# Shaping a minibinder for a Chlamydiota release factor domain protein

Our target was a peptide chain release factor domain-containing protein from Chlamydiota, possibly just one domain of it.

Target sequence: MGALPEKRREPQMEEFLNHFEELQNDMLNIEQILNEREKSGSSFDTIAKELESLKEDAEDRLLDMQQLFNQNPTLFPKHTEKLLFQCNSLLQNLHPDYLSQKRWSFQARLLSDFRKNLS

Starting binder, 78 residues: SETEEEREERLIRMHQEISDLAFAVVMKHGSKSKAGIEGREILRDFVREVPSADAEGADELHSKAKAALQELLKRRNQ

Here is the predicted structure of the unmutated complex.
Amino acid sequence: MGALPEKRREPQMEEFLNHFEELQNDMLNIEQILNEREKSGSSFDTIAKELESLKEDAEDRLLDMQQLFNQNPTLFPKHTEKLLFQCNSLLQNLHPDYLSQKRWSFQARLLSDFRKNLS
Amino acid sequence: SETEEEREERLIRMHQEISDLAFAVVMKHGSKSKAGIEGREILRDFVREVPSADAEGADELHSKAKAALQELLKRRNQ
Repeated sequence: MGALPEKRREPQMEEFLNHFEELQNDMLNIEQILNEREKSGSSFDTIAKELESLKEDAEDRLLDMQQLFNQNPTLFPKHTEKLLFQCNSLLQNLHPDYLSQKRWSFQARLLSDFRKNLS
Repeated sequence: SETEEEREERLIRMHQEISDLAFAVVMKHGSKSKAGIEGREILRDFVREVPSADAEGADELHSKAKAALQELLKRRNQ
């Protein structure tokens, strides 16, 4: 059976994956809020604090992931550094000028693709 | 001269570049290092100030932030 690697990760990798899952949850919540605002026609001002809070949490998660990677890079797949830059780029595309939020989208497969590379 | 759409595209490119440089400082020095913290502060200040700047002001802010982040990237880890 091919499911064992997820249950037997090093504690450092397990902590990394927990942060990554929470970052993905933050990103999905951001996407949902932006979609609901578009449908309802409410102003960006009504959602601005919630978006900022989610973005700050996601950024904190990303920084924790970077710290874990930096402590022992050889435990992580080759593409982990590129993934960290990709996550950063996605978060920073939430531009403080709300016009940029209209084009923001999340690639939900980042975590699942990363898990596949752990095997 | 510059359309509003052209201005927005240019500001997005500036933001992406400054963000990538700040994250590169974090990757090199660590998120809790003095340099990593300084780099994130430079990004935060840039993001706060640039949307209200005119074209010349935005160029000055971008040039200043880029130079500061590049200095942090050249700094040795010891």

The site was a mostly helical surface, where the target's Leu62, Leu63, Leu84 and Phe85 lay among polar residues such as Gln66, Asn88 and Gln92, with His95 in an adjoining loop. The binder met it mainly with its first helix. Every structure and binding change here came from computation, and none was observed experimentally. Mutations always refer to the binder, and the starting design was our initial lead.

## The first helix and its neighbors

Introduced together, Ile12Lys and Val26Leu were a large predicted setback. Ile12 had made no lasting contact, whereas Val26 had rested against target Gln66 and hydrogen-bonded to it through the backbone. Leucine may have been too long there, but without a reliable modelled complex we could not blame either mutation.

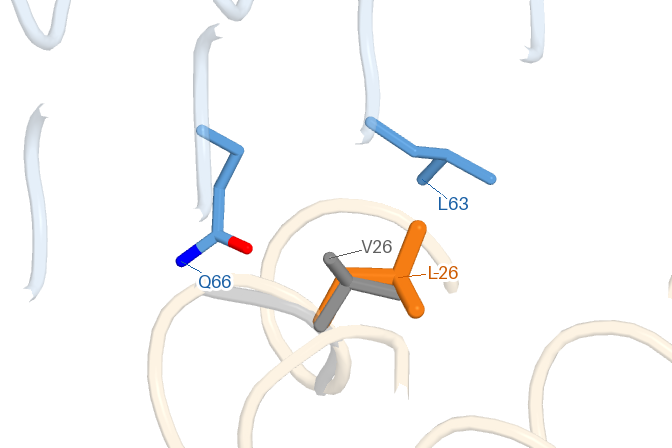
Val26Leu laid onto the earlier design's pose near target Leu63 and Gln66, with the old side chain gray, the new one orange and target residues blue. Throughout, dashed lines are the polar contacts of just the one model drawn; only those that persist from model to model count as bonds in the text.

Under Ile12Gln and Val47Ala, predicted affinity went up. Position 12 still had no stable partner, but the smaller Ala47, on the second helix, now lay against target His95, perhaps by allowing a closer approach. Binder Glu5 also gained a salt bridge to target Lys102. This design became the current lead.

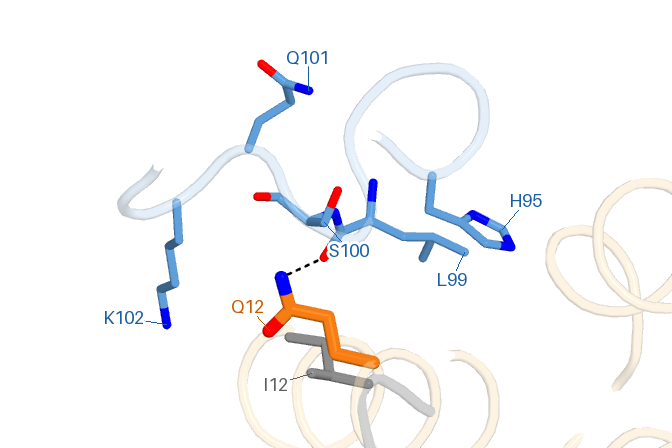
Ile12Gln, with target His95, Leu99, Ser100, Gln101 and Lys102.

Following Glu8Val and Val26Gln, the target was expected to be bound far worse than by the current lead. Position 8 only grazed the target either way. Gln26 gave up valine's packing on target Leu63 and Gln66 and its backbone hydrogen bond, while binder Ser31 lost its own backbone bond to Gln66. A long polar side chain probably fitted poorly here.

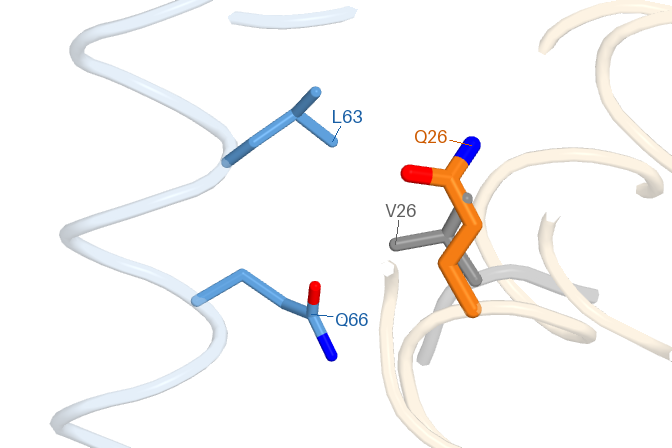
Val26Gln, with target Leu63 and Gln66.

The Glu8Leu and Asp20Tyr pair helped predicted binding. Both acids had scarcely reached the target; now Leu8 packed against target Tyr98, and Tyr20 against target Phe85. Aromatic rings generally make better partners for nonpolar surfaces than for carboxylates, so either mutation could have contributed. Binder Gln12 also settled onto Tyr98, and Glu9 onto target Arg103, although the Glu5 salt bridge went. We carried both mutations forward.

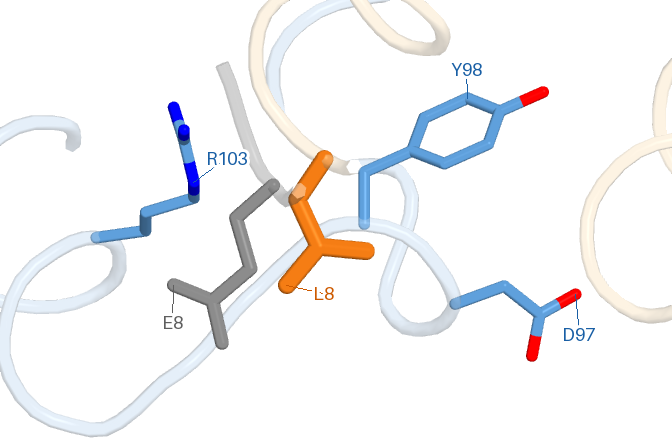
Glu8Leu, with target Asp97, Tyr98 and Arg103.

## Contacts around the target's aromatic residues

Gln12Asn with Phe23Trp was a major setback for predicted binding, leaving no trustworthy pose. Gln12 had touched target Tyr98, and Phe23 had nestled among target Leu62, Leu84, Phe85 and Asn88. Tryptophan plausibly overfilled that space, though the shorter asparagine may also have mattered.

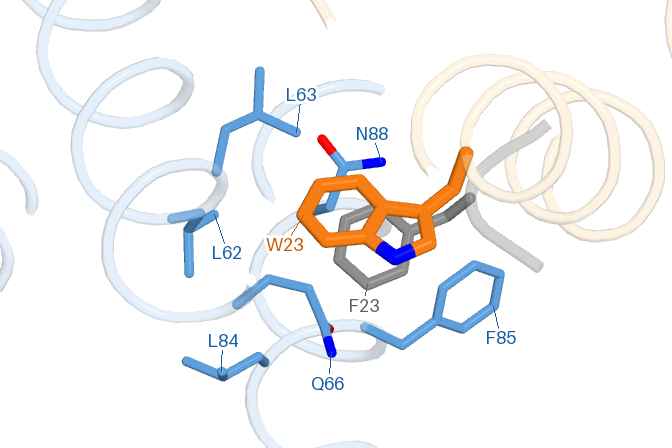
Phe23Trp, with target Leu62, Leu63, Gln66, Leu84, Phe85 and Asn88.

Under Leu8His and His15Tyr, computed affinity went down. His8 still lay on target Tyr98. Tyr15 kept histidine's packing on target Gln92, His95 and Tyr98, and even added a hydrogen bond to Gln92. Binder Glu9 stopped packing on target Arg103, but the contacts otherwise did little to explain the decline.

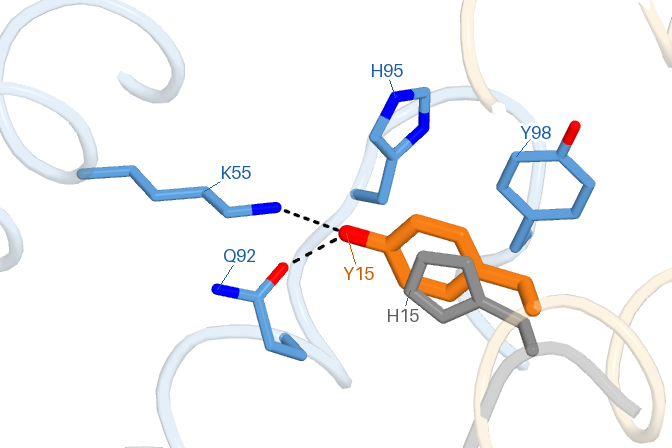
His15Tyr, with target Lys55, Gln92, His95 and Tyr98.

With Glu9Ala and Phe23Leu, predicted binding fell far below the current lead's, and the binder could not be placed confidently. Alanine removed the charge that had formed a salt bridge with target Arg103. Leucine kept position 23 hydrophobic but lacked the broad, flat ring, which suggested that shape mattered too.

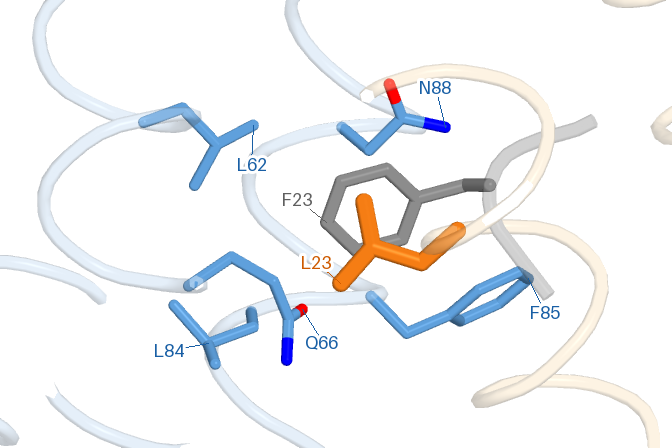
Phe23Leu, with target Leu62, Gln66, Leu84, Phe85 and Asn88.

Leu8Glu and His15Leu hurt predicted binding severely, again with no dependable pose. Leu8 had packed on target Tyr98, and His15 on target Gln92, His95 and Tyr98. Earlier leads had docked with Glu8, so suspicion fell more on losing histidine's polar ring, though that mutation was never tested alone.

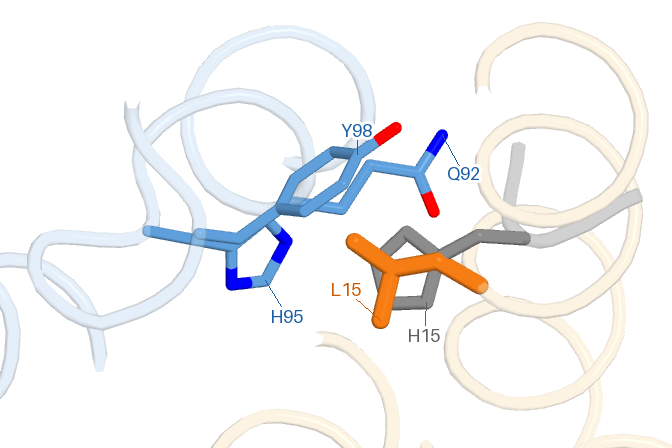
His15Leu, with target Gln92, His95 and Tyr98.

## The second helix and the connecting loop

Phe46Trp together with Ala47Ser was a setback in the prediction. Neither aromatic at position 46 held a target contact, while Ser47 lost alanine's packing on target His95. Binder Glu9 and Gln12 also let go of target Arg103 and Tyr98. Serine's hydroxyl may have suited that spot poorly, or tryptophan may have shifted the helices.

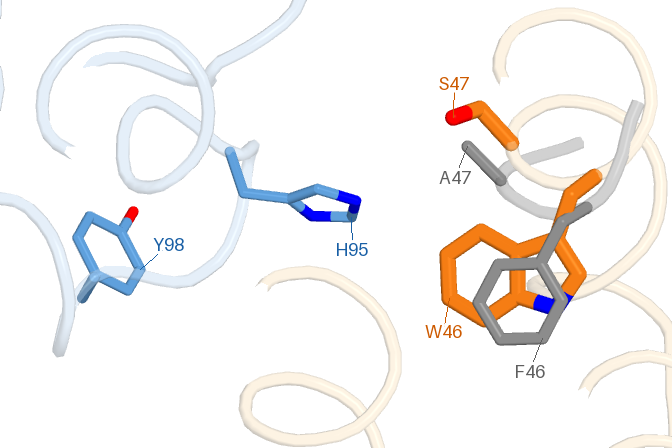
Ala47Ser and Phe46Trp, with target His95 and Tyr98.

Under Gly30Ser and Arg40Gln, predicted affinity dropped sharply. Gly30, in the loop, had only brushed target Gln66 and Asn70, and serine added a hydrogen bond to target Gln67. But Gln40 largely lost arginine's packing on target Leu63. The shorter reach, or losing glycine's backbone freedom, could have outweighed the new bond.

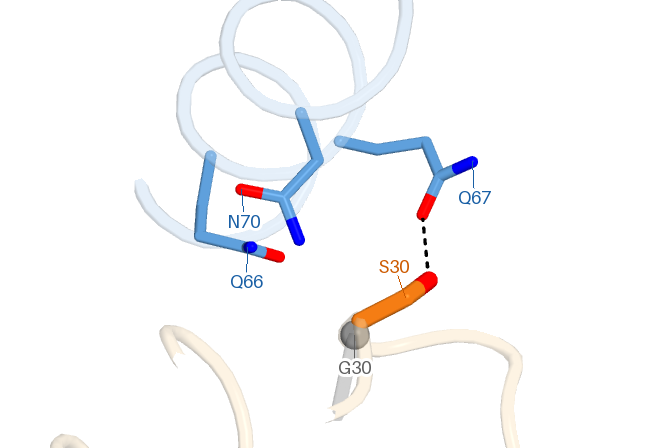
Gly30Ser, with target Gln66, Gln67 and Asn70.

Following Lys32Arg and Leu43Phe, the target was predicted to be bound better than by the current lead. Arg32 lay against target Gln67, as lysine had. Phe43 packed on target Gln92, which leucine had hardly reached, making the larger ring the likelier contributor. Binder His15 stopped packing on Gln92, and Glu9 lost its salt bridge to target Arg103, so that bridge seemed dispensable. This design became the current lead.

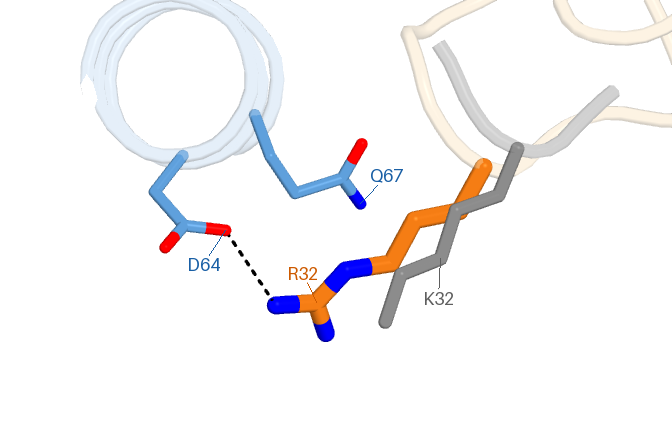
Lys32Arg, with target Asp64 and Gln67.

The Gly30Gln and Val50Ala pair badly hurt predicted binding, and no convincing complex emerged. Both original residues had only skimmed the target, Gly30 at Gln66 and Asn70, and Val50 at Tyr98. Lost contacts therefore explained little, but the loop may have needed a backbone shape that glycine adopts most easily.

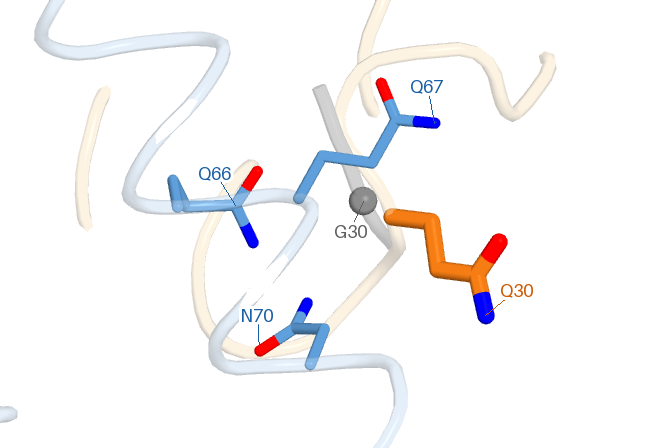
Gly30Gln, with target Gln66, Gln67 and Asn70.

## Along the target's polar side chains

Introduced into this binder, Ser31Ala and Arg44Lys were neutral for predicted binding, so the lead stayed. Ala31 lost serine's side-chain hydrogen bonds to target Gln66, Gln67 and the Leu63 backbone, yet kept its packing on Leu63 and its backbone bond to Gln66. Position 44 had no lasting contact either way. The hydroxyl's bonds perhaps offered little over bonding to water.

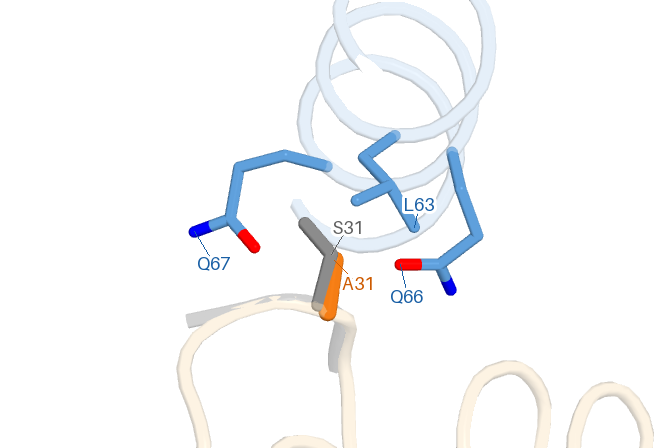
Ser31Ala, with target Leu63, Gln66 and Gln67.

Under Gln16Arg and Val26Ile, computed affinity went down steeply, with no reliable pose. Gln16 had hydrogen-bonded to target Asn93, and Val26 had sat against target Gln66. Both replacements were larger, and either might have disturbed the fit.

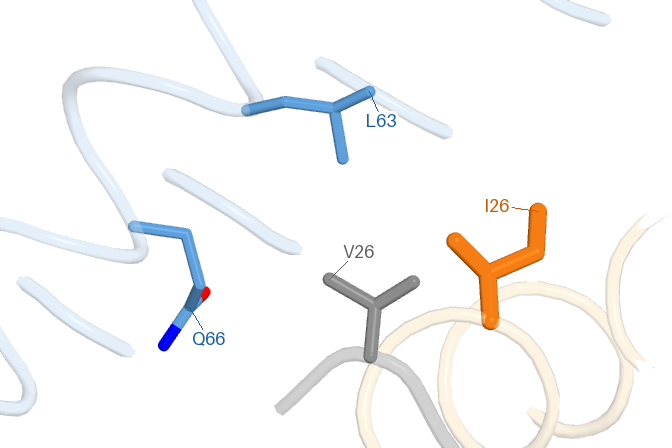
Val26Ile, with target Leu63 and Gln66.

With Ser31Ala and Val50Ala, the target was expected to be bound about as well as by the current lead, which we kept. Ala31 again retained its packing and backbone bond, while Ala50 gave up a faint touch on target Tyr98. Since Val50Ala was tolerated here, Gly30Gln looked responsible for the earlier collapse.

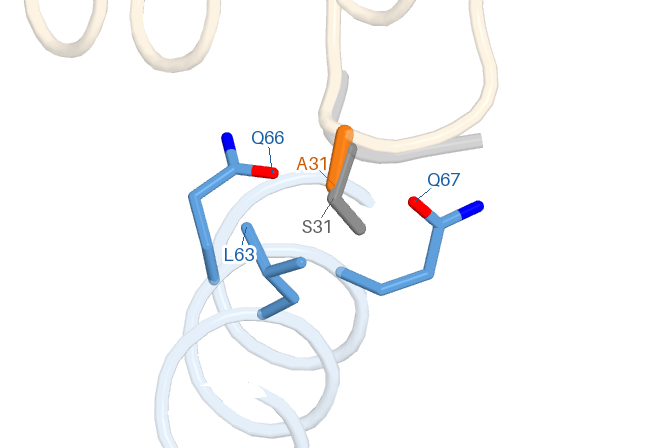
Ser31Ala, with target Leu63, Gln66 and Gln67.

Gln16Arg and Gln70Glu hurt predicted binding greatly. Arg16 exchanged glutamine's hydrogen bond to target Asn93 for a salt bridge to target Glu81, with the binder in a different pose. Position 70, on the third helix, made no steady contact before or after. Arginine was thus the likelier cause, which left the effect of Val26Ile unresolved.

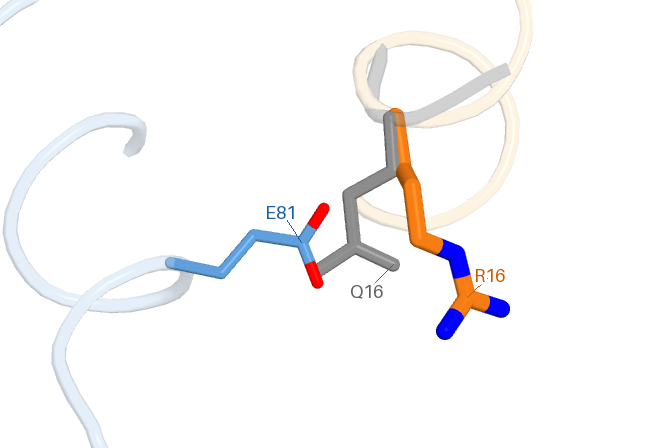
Gln16Arg near target Glu81, with the old binder laid onto the new pose.

## What the interface favored

The best design carried Glu8Leu, Ile12Gln, Asp20Tyr, Lys32Arg, Leu43Phe and Val47Ala. It had a confidently modelled interface and was predicted to bind far better than the start.

Its sequence: SETEEERLERLQRMHQEISYLAFAVVMKHGSRSKAGIEGREIFRDFAREVPSADAEGADELHSKAKAALQELLKRRNQ

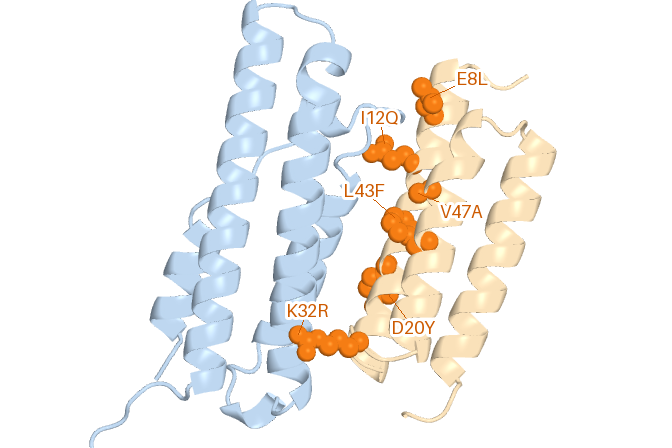
The final complex, with the target pale blue, the binder pale orange and side chains that differ from the start as orange spheres.

The predictions favored a hydrophobic center, with binder Tyr20, Phe23, Ala24 and Met27 gathered around target Phe85. Polar residues lay beside it: binder His15, Gln16 and Ser19 hydrogen-bonded to the target's Gln92 backbone, Asn93 and Asn88, respectively. Binder Leu11 and Gln12 covered target Tyr98, and Phe43 covered Gln92. At the other end, compact Val26, flexible Gly30, a small residue at 31 and long Arg32 and Arg40 suited the target's stretch from Leu63 to Gln67.

Because mutations came in pairs, individual effects remained inferences. Still, the predictions argued against resizing Phe23, replacing His15 or Gly30, lengthening Val26, shortening Arg40 or placing arginine at 16. They favored added packing that preserved the pose, while a new hydrogen bond or salt bridge was no assurance of a gain.